# Fitting a nanobody to a bacterial resolvase

A protein surface that mixes charged, polar and oily side chains poses an awkward chemical problem. A binder gains by covering the oily ones, but any polar group it strips of water needs a new partner. Our target, a bacterial resolvase, offers such a mixture across its helices, strands and loops.

The binder is a nanobody, and each step tests one or more swaps against the best design so far, called the reference. All structures and changes in binding here are predictions, not measurements.

Target sequence: MVIYAYLRVSSDRQDLHNQRHGILEYANIHALSPIQFIEDTVSGREKWSSRGVGILLTETAQASDVVIFSEVSRMARSTLQVLEMLECCVRRGINVHIAKQGMVLDDSMQSRITATVLGLAAEIERELIVLRTTEALAKRKAEGKTLGRPKGRQSGHKGSRNSQLPS

Starting nanobody: QVQLQESGGGLVQAGGSLRLSCAASGNTFSDGPMGWYRQAPGKEREFVAAITPDGSTLYADSVKGRFTISRDNAKNTVYLQMNSLKPEDTAVYYCASGPRRYWGQGTQVTVSS

Here is the predicted structure of the unmutated complex.
Amino acid sequence: MVIYAYLRVSSDRQDLHNQRHGILEYANIHALSPIQFIEDTVSGREKWSSRGVGILLTETAQASDVVIFSEVSRMARSTLQVLEMLECCVRRGINVHIAKQGMVLDDSMQSRITATVLGLAAEIERELIVLRTTEALAKRKAEGKTLGRPKGRQSGHKGSRNSQLPS
Amino acid sequence: QVQLQESGGGLVQAGGSLRLSCAASGNTFSDGPMGWYRQAPGKEREFVAAITPDGSTLYADSVKGRFTISRDNAKNTVYLQMNSLKPEDTAVYYCASGPRRYWGQGTQVTVSS
């Protein structure tokens, strides 16, 4: 059993210290030691499976290992991706702790049932996104231009602003 | 069948540098992430670093800023540049591919104080 602690690299050094501190406090309270801290190199990619966290959850961590996140917002920028990551961990038998929210997902029967529901919810959300994209494409055909219109105050972002989680 | 061959280990003084190489044969290099693990005497094998085919990286905190993983797709080779080496970096270093299904033979790194 290995205990990994995930750190999302940030240009804000105080943020990195806060992530580390929150995890250390959580681990001390729950007698989780020794911890191997893992730093993810953020490259601007939005898909969790293409980021360093994807390596951690699909390759590095094994069944019965523990992965600690400081908070849900460090996992991914969208609810769909967080759900996908959690489902992946439960199916692989990885015990996930989210320190700020006090959430623990393990390989118990309740967590396996939760993973099934999370996987279905994620699939439904993906299908709804496809339907909305198809409708948006039909409306834009008159312009013959690239996909996308400026969105609110974040007009520089690629894709939809569907994320509920800050990065 | 997939083979991984590590090289570049040796004896070095604390503060020194080494560059490990892992040459892959077969289709392992293009299938997924490649990584480095290490095992010190009497300790469990631990994660060091990993890199995806598209260049995303993951590091153990204990080596971040001192070690750099890289890949050369033309040579099917993954490198681990190890700088500012410490005695606690002493271990056998293993290259791994895919979902940890293929391992190299290991290369000894010894850092003297």

Residues are numbered sequentially along each chain, not by an antibody scheme. The starting nanobody has no reliably predicted position on the target.

## The CDR1 and CDR2 loops

What does T52D, a negative charge in CDR2, do?

Result: It is predicted to weaken binding. Neither the threonine nor the aspartate version docks convincingly, so contacts cannot explain the difference. The starting design stays as the reference.

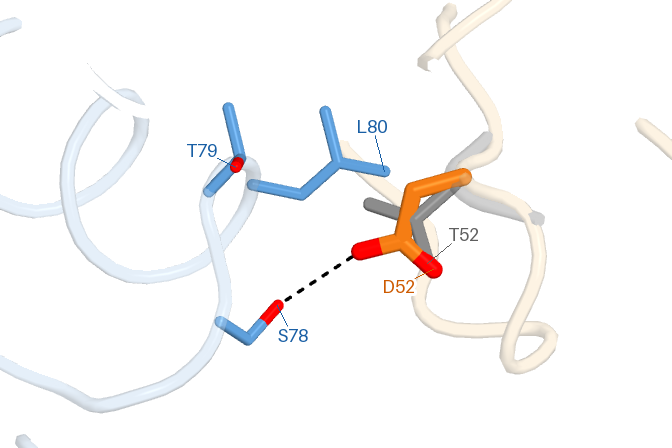
T52D near target Ser78, Thr79 and Leu80, with the old binder laid onto the new pose, the old side chain gray, the new one orange and target residues blue. In every panel, a dashed line is a polar contact in that particular model; the text goes by what most predictions agree on, which may be fewer bonds.

What happens when P33S replaces a proline in CDR1?

Result: The swap is predicted to strengthen binding. A credible pose appears, with binder Ser33 hydrogen-bonding to Glu59 on a target helix. Unlike proline, serine has a hydroxyl and a backbone NH to offer a carboxylate, and losing the ring may also relax the loop. P33S is carried forward.

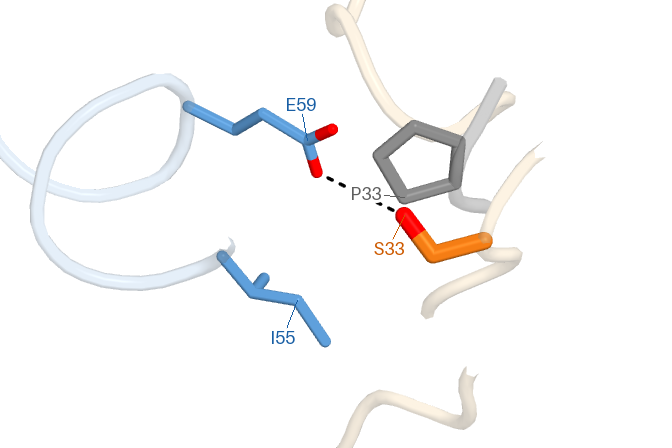
P33S beside target Ile55 and Glu59.

## CDR3 and the face of CDR2

How does G98A, an added methyl group in CDR3, fare?

Result: Binding is predicted to weaken. Binder Gly98 only grazes target Glu59, whereas alanine rests against it. Binder Ser56 also gains contact with target Arg51, and binder Arg101 bonds to the backbone of target Thr60. These gains do not explain the decline; perhaps the loop needs glycine's flexibility. Gly98 stays.

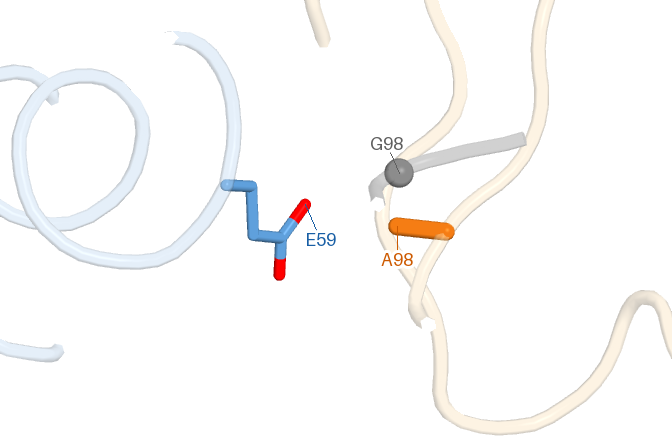
G98A beside target Glu59, with the old binder laid onto the new pose.

What comes of pairing D54E in CDR2 with P99K in CDR3?

Result: Together they are predicted to strengthen binding greatly. Binder Asp54 forms a salt bridge with target Arg45, while the longer glutamate finds no stable partner in this model. Binder Lys99 lies against target Glu59, which the proline hardly reached. A positive side chain plausibly suits that acidic neighbor, but this step cannot divide the credit. Both swaps enter the reference.

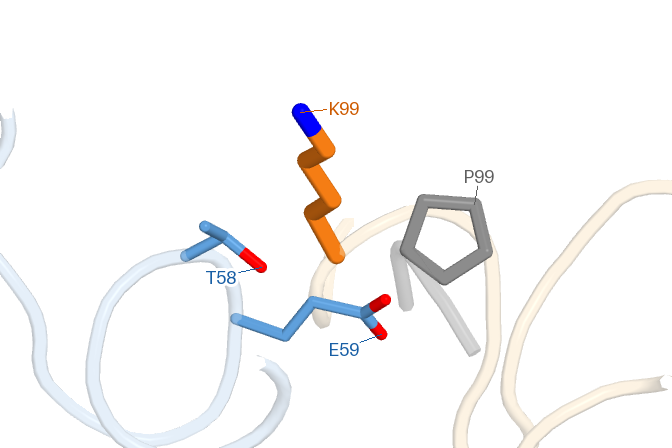
P99K beside target Thr58 and Glu59.

What is the effect of L58Q, which puts an amide in place of a CDR2 leucine?

Result: It is predicted to weaken binding sharply. Binder Leu58 nestles among target Ile38, Asp40, Gly52, Ile55 and Leu56, a largely oily patch where strand meets helix. With glutamine, the model no longer places the nanobody reliably. The likely cost is burying a polar group where hydrocarbon fits well. Leucine stays.

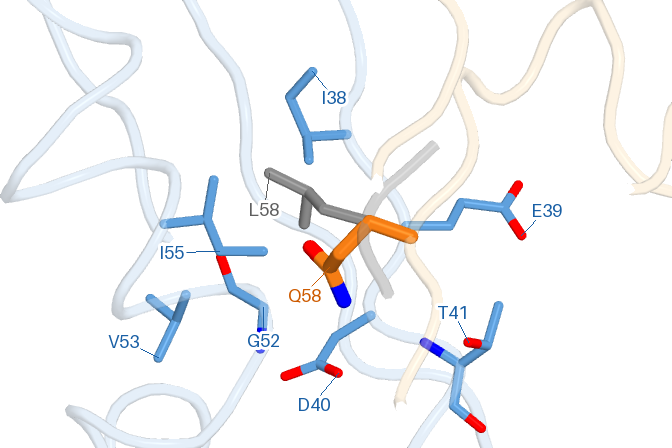
L58Q among target Ile38, Glu39, Asp40, Thr41, Gly52, Val53 and Ile55.

How does CDR3 respond to R100H?

Result: The prediction is weaker binding. Binder Arg100 hydrogen-bonds to the backbone of target Thr60 and lies against Thr60 and Gln62. Histidine, shorter and mostly neutral, holds no lasting contact, which suggests that reach matters here. Binder Lys99 also leaves target Glu59, although the backbone of binder Glu54 gains a bond to target Arg45. The reference keeps arginine.

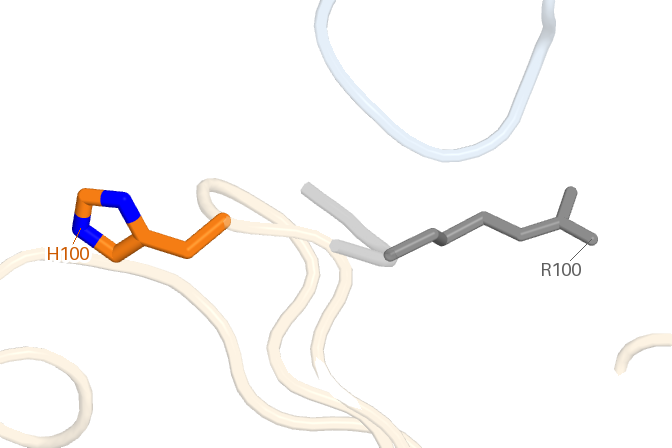
R100H, with the old binder laid onto the new pose and no target residue close enough to draw.

What does T52N change in CDR2?

Result: This swap is predicted to strengthen binding. Like threonine, binder Asn52 touches target Ile55, but it adds a hydrogen bond to the backbone of target Ser50. The backbones of binder Ser33 and Glu54 also gain bonds to target Glu59 and Arg45, respectively. An amide can donate a hydrogen bond where a charged aspartate cannot, which may explain their different fates. Asn52 joins the reference.

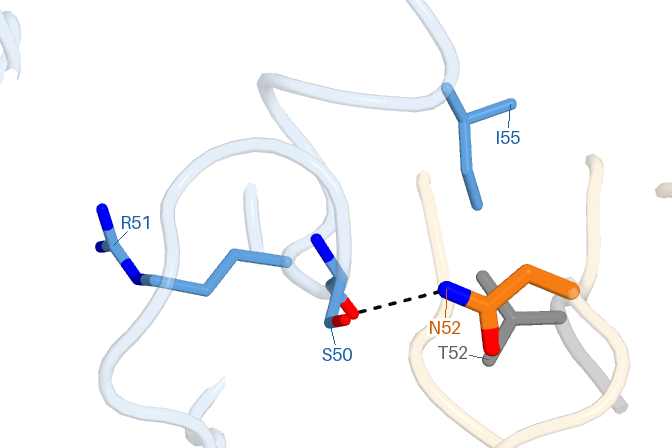
T52N beside target Ser50, Arg51 and Ile55.

## Along the target's helix and neighboring strand

What follows when S33L brings a larger, oily side chain to CDR1?

Result: Binding is predicted to weaken greatly. Leucine presses against target Ile55 and Glu59, giving up serine's side-chain and backbone hydrogen bonds to Glu59. Binder Arg100 also loses its hold on target Thr60, so leucine's shape may disturb the neighboring CDR3. Serine remains.

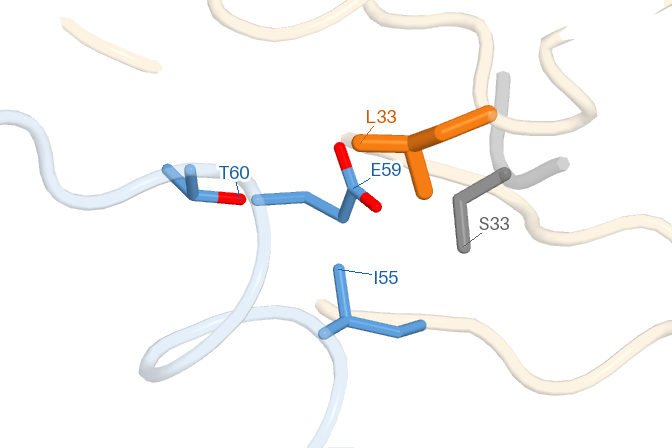
S33L beside target Ile55, Glu59 and Thr60.

How do N52E and T57I work together in CDR2?

Result: The pair is predicted to weaken binding by a wide margin. Binder Glu52 still touches target Ile55 but lacks asparagine's bond to the target's Ser50 backbone. Binder Ile57 keeps the backbone bond to target Thr41, but replaces threonine's side-chain hydrogen bond with simple contact. Each swap removes a donor, so either or both could be responsible. Neither is kept.

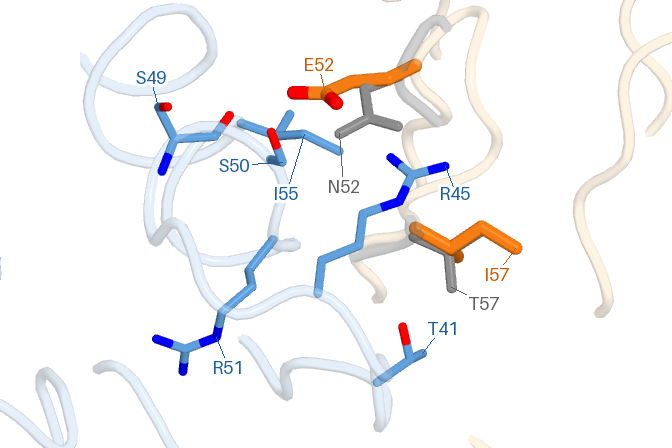
N52E and T57I near target Thr41, Arg45, Ser49, Ser50, Arg51 and Ile55.

What about G32N in CDR1 alongside Y59S in CDR2?

Result: Predicted binding is essentially unchanged. Binder Gly32 brushes target Glu59, and asparagine finds no regular partner. Binder Ser59 loses tyrosine's contact with target Thr41 but preserves the backbone pairing with target Glu39, which needs no particular side chain.

Elsewhere, binder Ser33 trades its hydrogen bonds to target Glu59 for simple contact, and binder Glu54 stops resting on target Arg45. New backbone bonds link binder Thr57 to target Thr41 and binder Lys99 to target Glu59, so gains and losses may cancel. The reference stands.

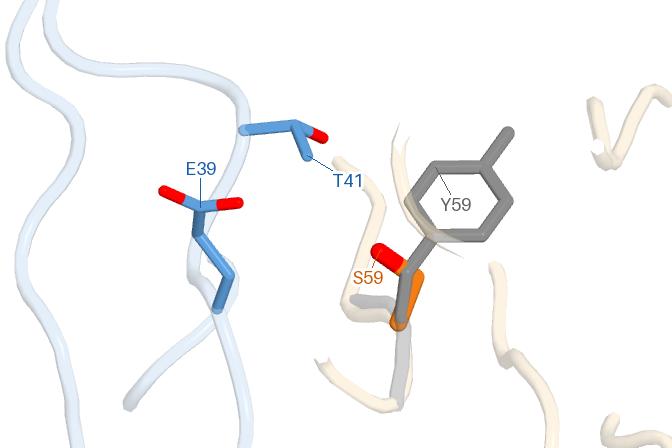
Y59S beside target Glu39 and Thr41.

What happens when A50L enlarges a small CDR2 residue?

Result: A steep weakening of binding is predicted. Alanine and leucine both sit against target Ile55, so the extra bulk reaches no new partner. Binder Ser56 gains a hydrogen bond to target Arg45, while binder Arg100 no longer rests on target Thr60. Crowding that shifts the nanobody is a plausible cause. Ala50 stays.

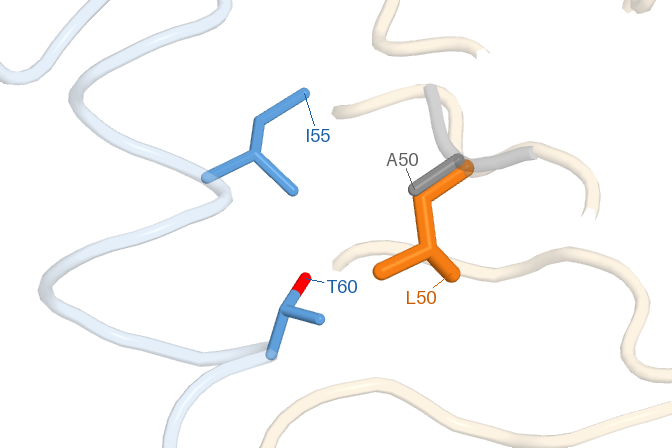
A50L beside target Ile55 and Thr60.

How does the combination of S33T and S56R fare?

Result: It is predicted to weaken binding. Binder Thr33 touches target Glu59 without serine's hydrogen bonds. Binder Arg56 keeps serine's contacts with target Arg51 and the Ser50 backbone, drops its bond to target Ser43, and adds contact with target Val42 and Ile55 and a salt bridge to target Glu46.

Meanwhile, binder Asn52 loses its bond to target Ser50, and binder Glu54 lets go of target Arg45. The long arginine may displace its neighbors, but neither swap is tested alone. Both are dropped.

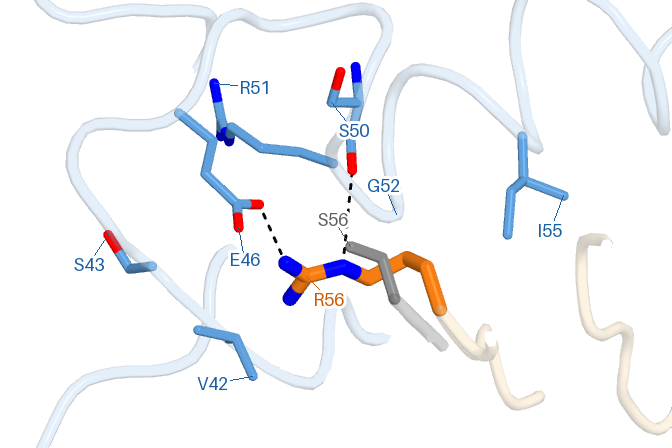
S56R among target Val42, Ser43, Glu46, Ser50, Arg51, Gly52 and Ile55.

What does S33I do in CDR1?

Result: Predicted binding stays about level. Like leucine, isoleucine exchanges serine's hydrogen bonds for contact with target Ile55 and Glu59. This time, however, binder Arg100 keeps its grip, and the backbone of binder Lys99 gains a bond to target Glu59. Serine's bonds are apparently replaceable, provided the new shape suits CDR3. Ser33 stays in the reference.

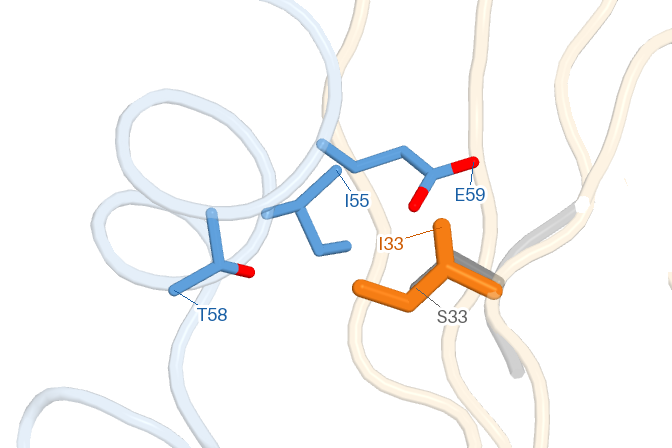
S33I beside target Ile55, Thr58 and Glu59.

What happens when E54D restores the original CDR2 aspartate?

Result: The reversal is predicted to weaken binding. In the reference, binder Glu54 rests on target Arg45 and bonds to it through its backbone. Aspartate stays in contact but trades that bond for a salt bridge. Binder Asn52 loses its bond to target Ser50, and binder Ser56 slips off target Arg51, suggesting that the salt bridge comes at the expense of the loop's overall fit. Glutamate is retained.

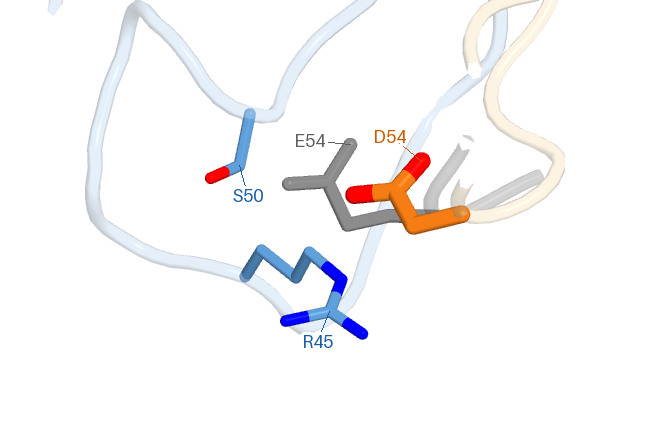
E54D beside target Arg45 and Ser50.

What do I51F and L58Y, both aromatic swaps in CDR2, do?

Result: They are predicted to weaken binding severely. Binder Ile51 only skims target Ile55, while binder Leu58 fills the patch around target Ile38, Ile55 and Leu56. With the rings in place, no dependable pose emerges. Tyrosine may be too bulky or polar for the patch, or phenylalanine may distort the nanobody. Neither is adopted.

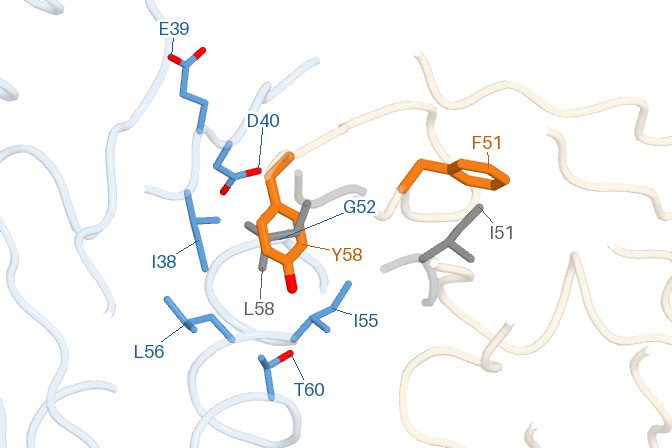
L58Y and I51F near target Ile38, Glu39, Asp40, Gly52, Ile55, Leu56 and Thr60.

## What this resolvase surface asks for

The best design carries P33S, T52N, D54E and P99K. It has a confidently modelled interface and is predicted to bind far more strongly than the start.

Final nanobody: QVQLQESGGGLVQAGGSLRLSCAASGNTFSDGSMGWYRQAPGKEREFVAAINPEGSTLYADSVKGRFTISRDNAKNTVYLQMNSLKPEDTAVYYCASGKRRYWGQGTQVTVSS

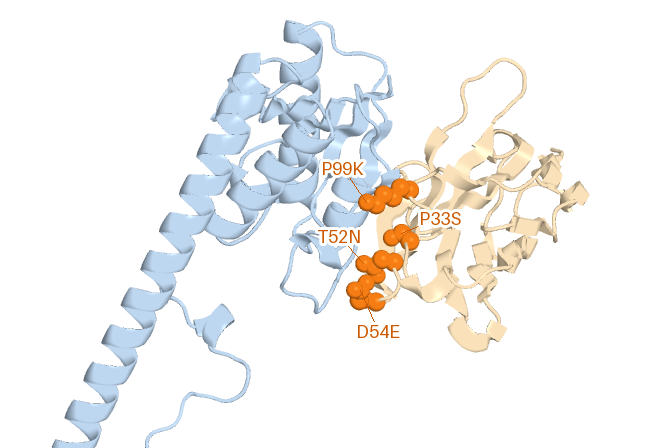
The final complex, with the target pale blue, the binder pale orange and side chains that differ from the start as orange spheres.

The predictions favor a snug, oily center, with binder Leu58 among target Ile38, Ile55 and Leu56, and a small Ala50 against target Ile55. Around it they favor polar CDR2 side chains: Asn52 donating to the target's Ser50 backbone, and glutamate over aspartate at binder position 54, beside target Arg45. Binder Ser56 and Thr57 bond to target Ser43 and Thr41, though neither is tested alone.

At target Glu59, the models favor serine at binder position 33, tolerate isoleucine, and place binder Lys99 alongside. Binder Arg100 supplies a long donor for the target's Thr60 backbone.

The nanobody's framework makes contacts too, although no step tests them. Binder Phe47 covers target Ile38 and Thr60, and binder Asp61 and Lys64 form salt bridges with target Arg20 and Glu39, respectively. The backbones of binder Tyr59 and Asp61 pair with the target strand at Glu39 and Phe37.

On the binder, the predictions argue against glutamine at 58, leucine at 33 or 50, alanine at 98 and histidine at 100, and they give no support to an acid at 52 or aromatic rings at 51 and 58 together. Above all, they favor side chains that fit without costing their neighbors a contact.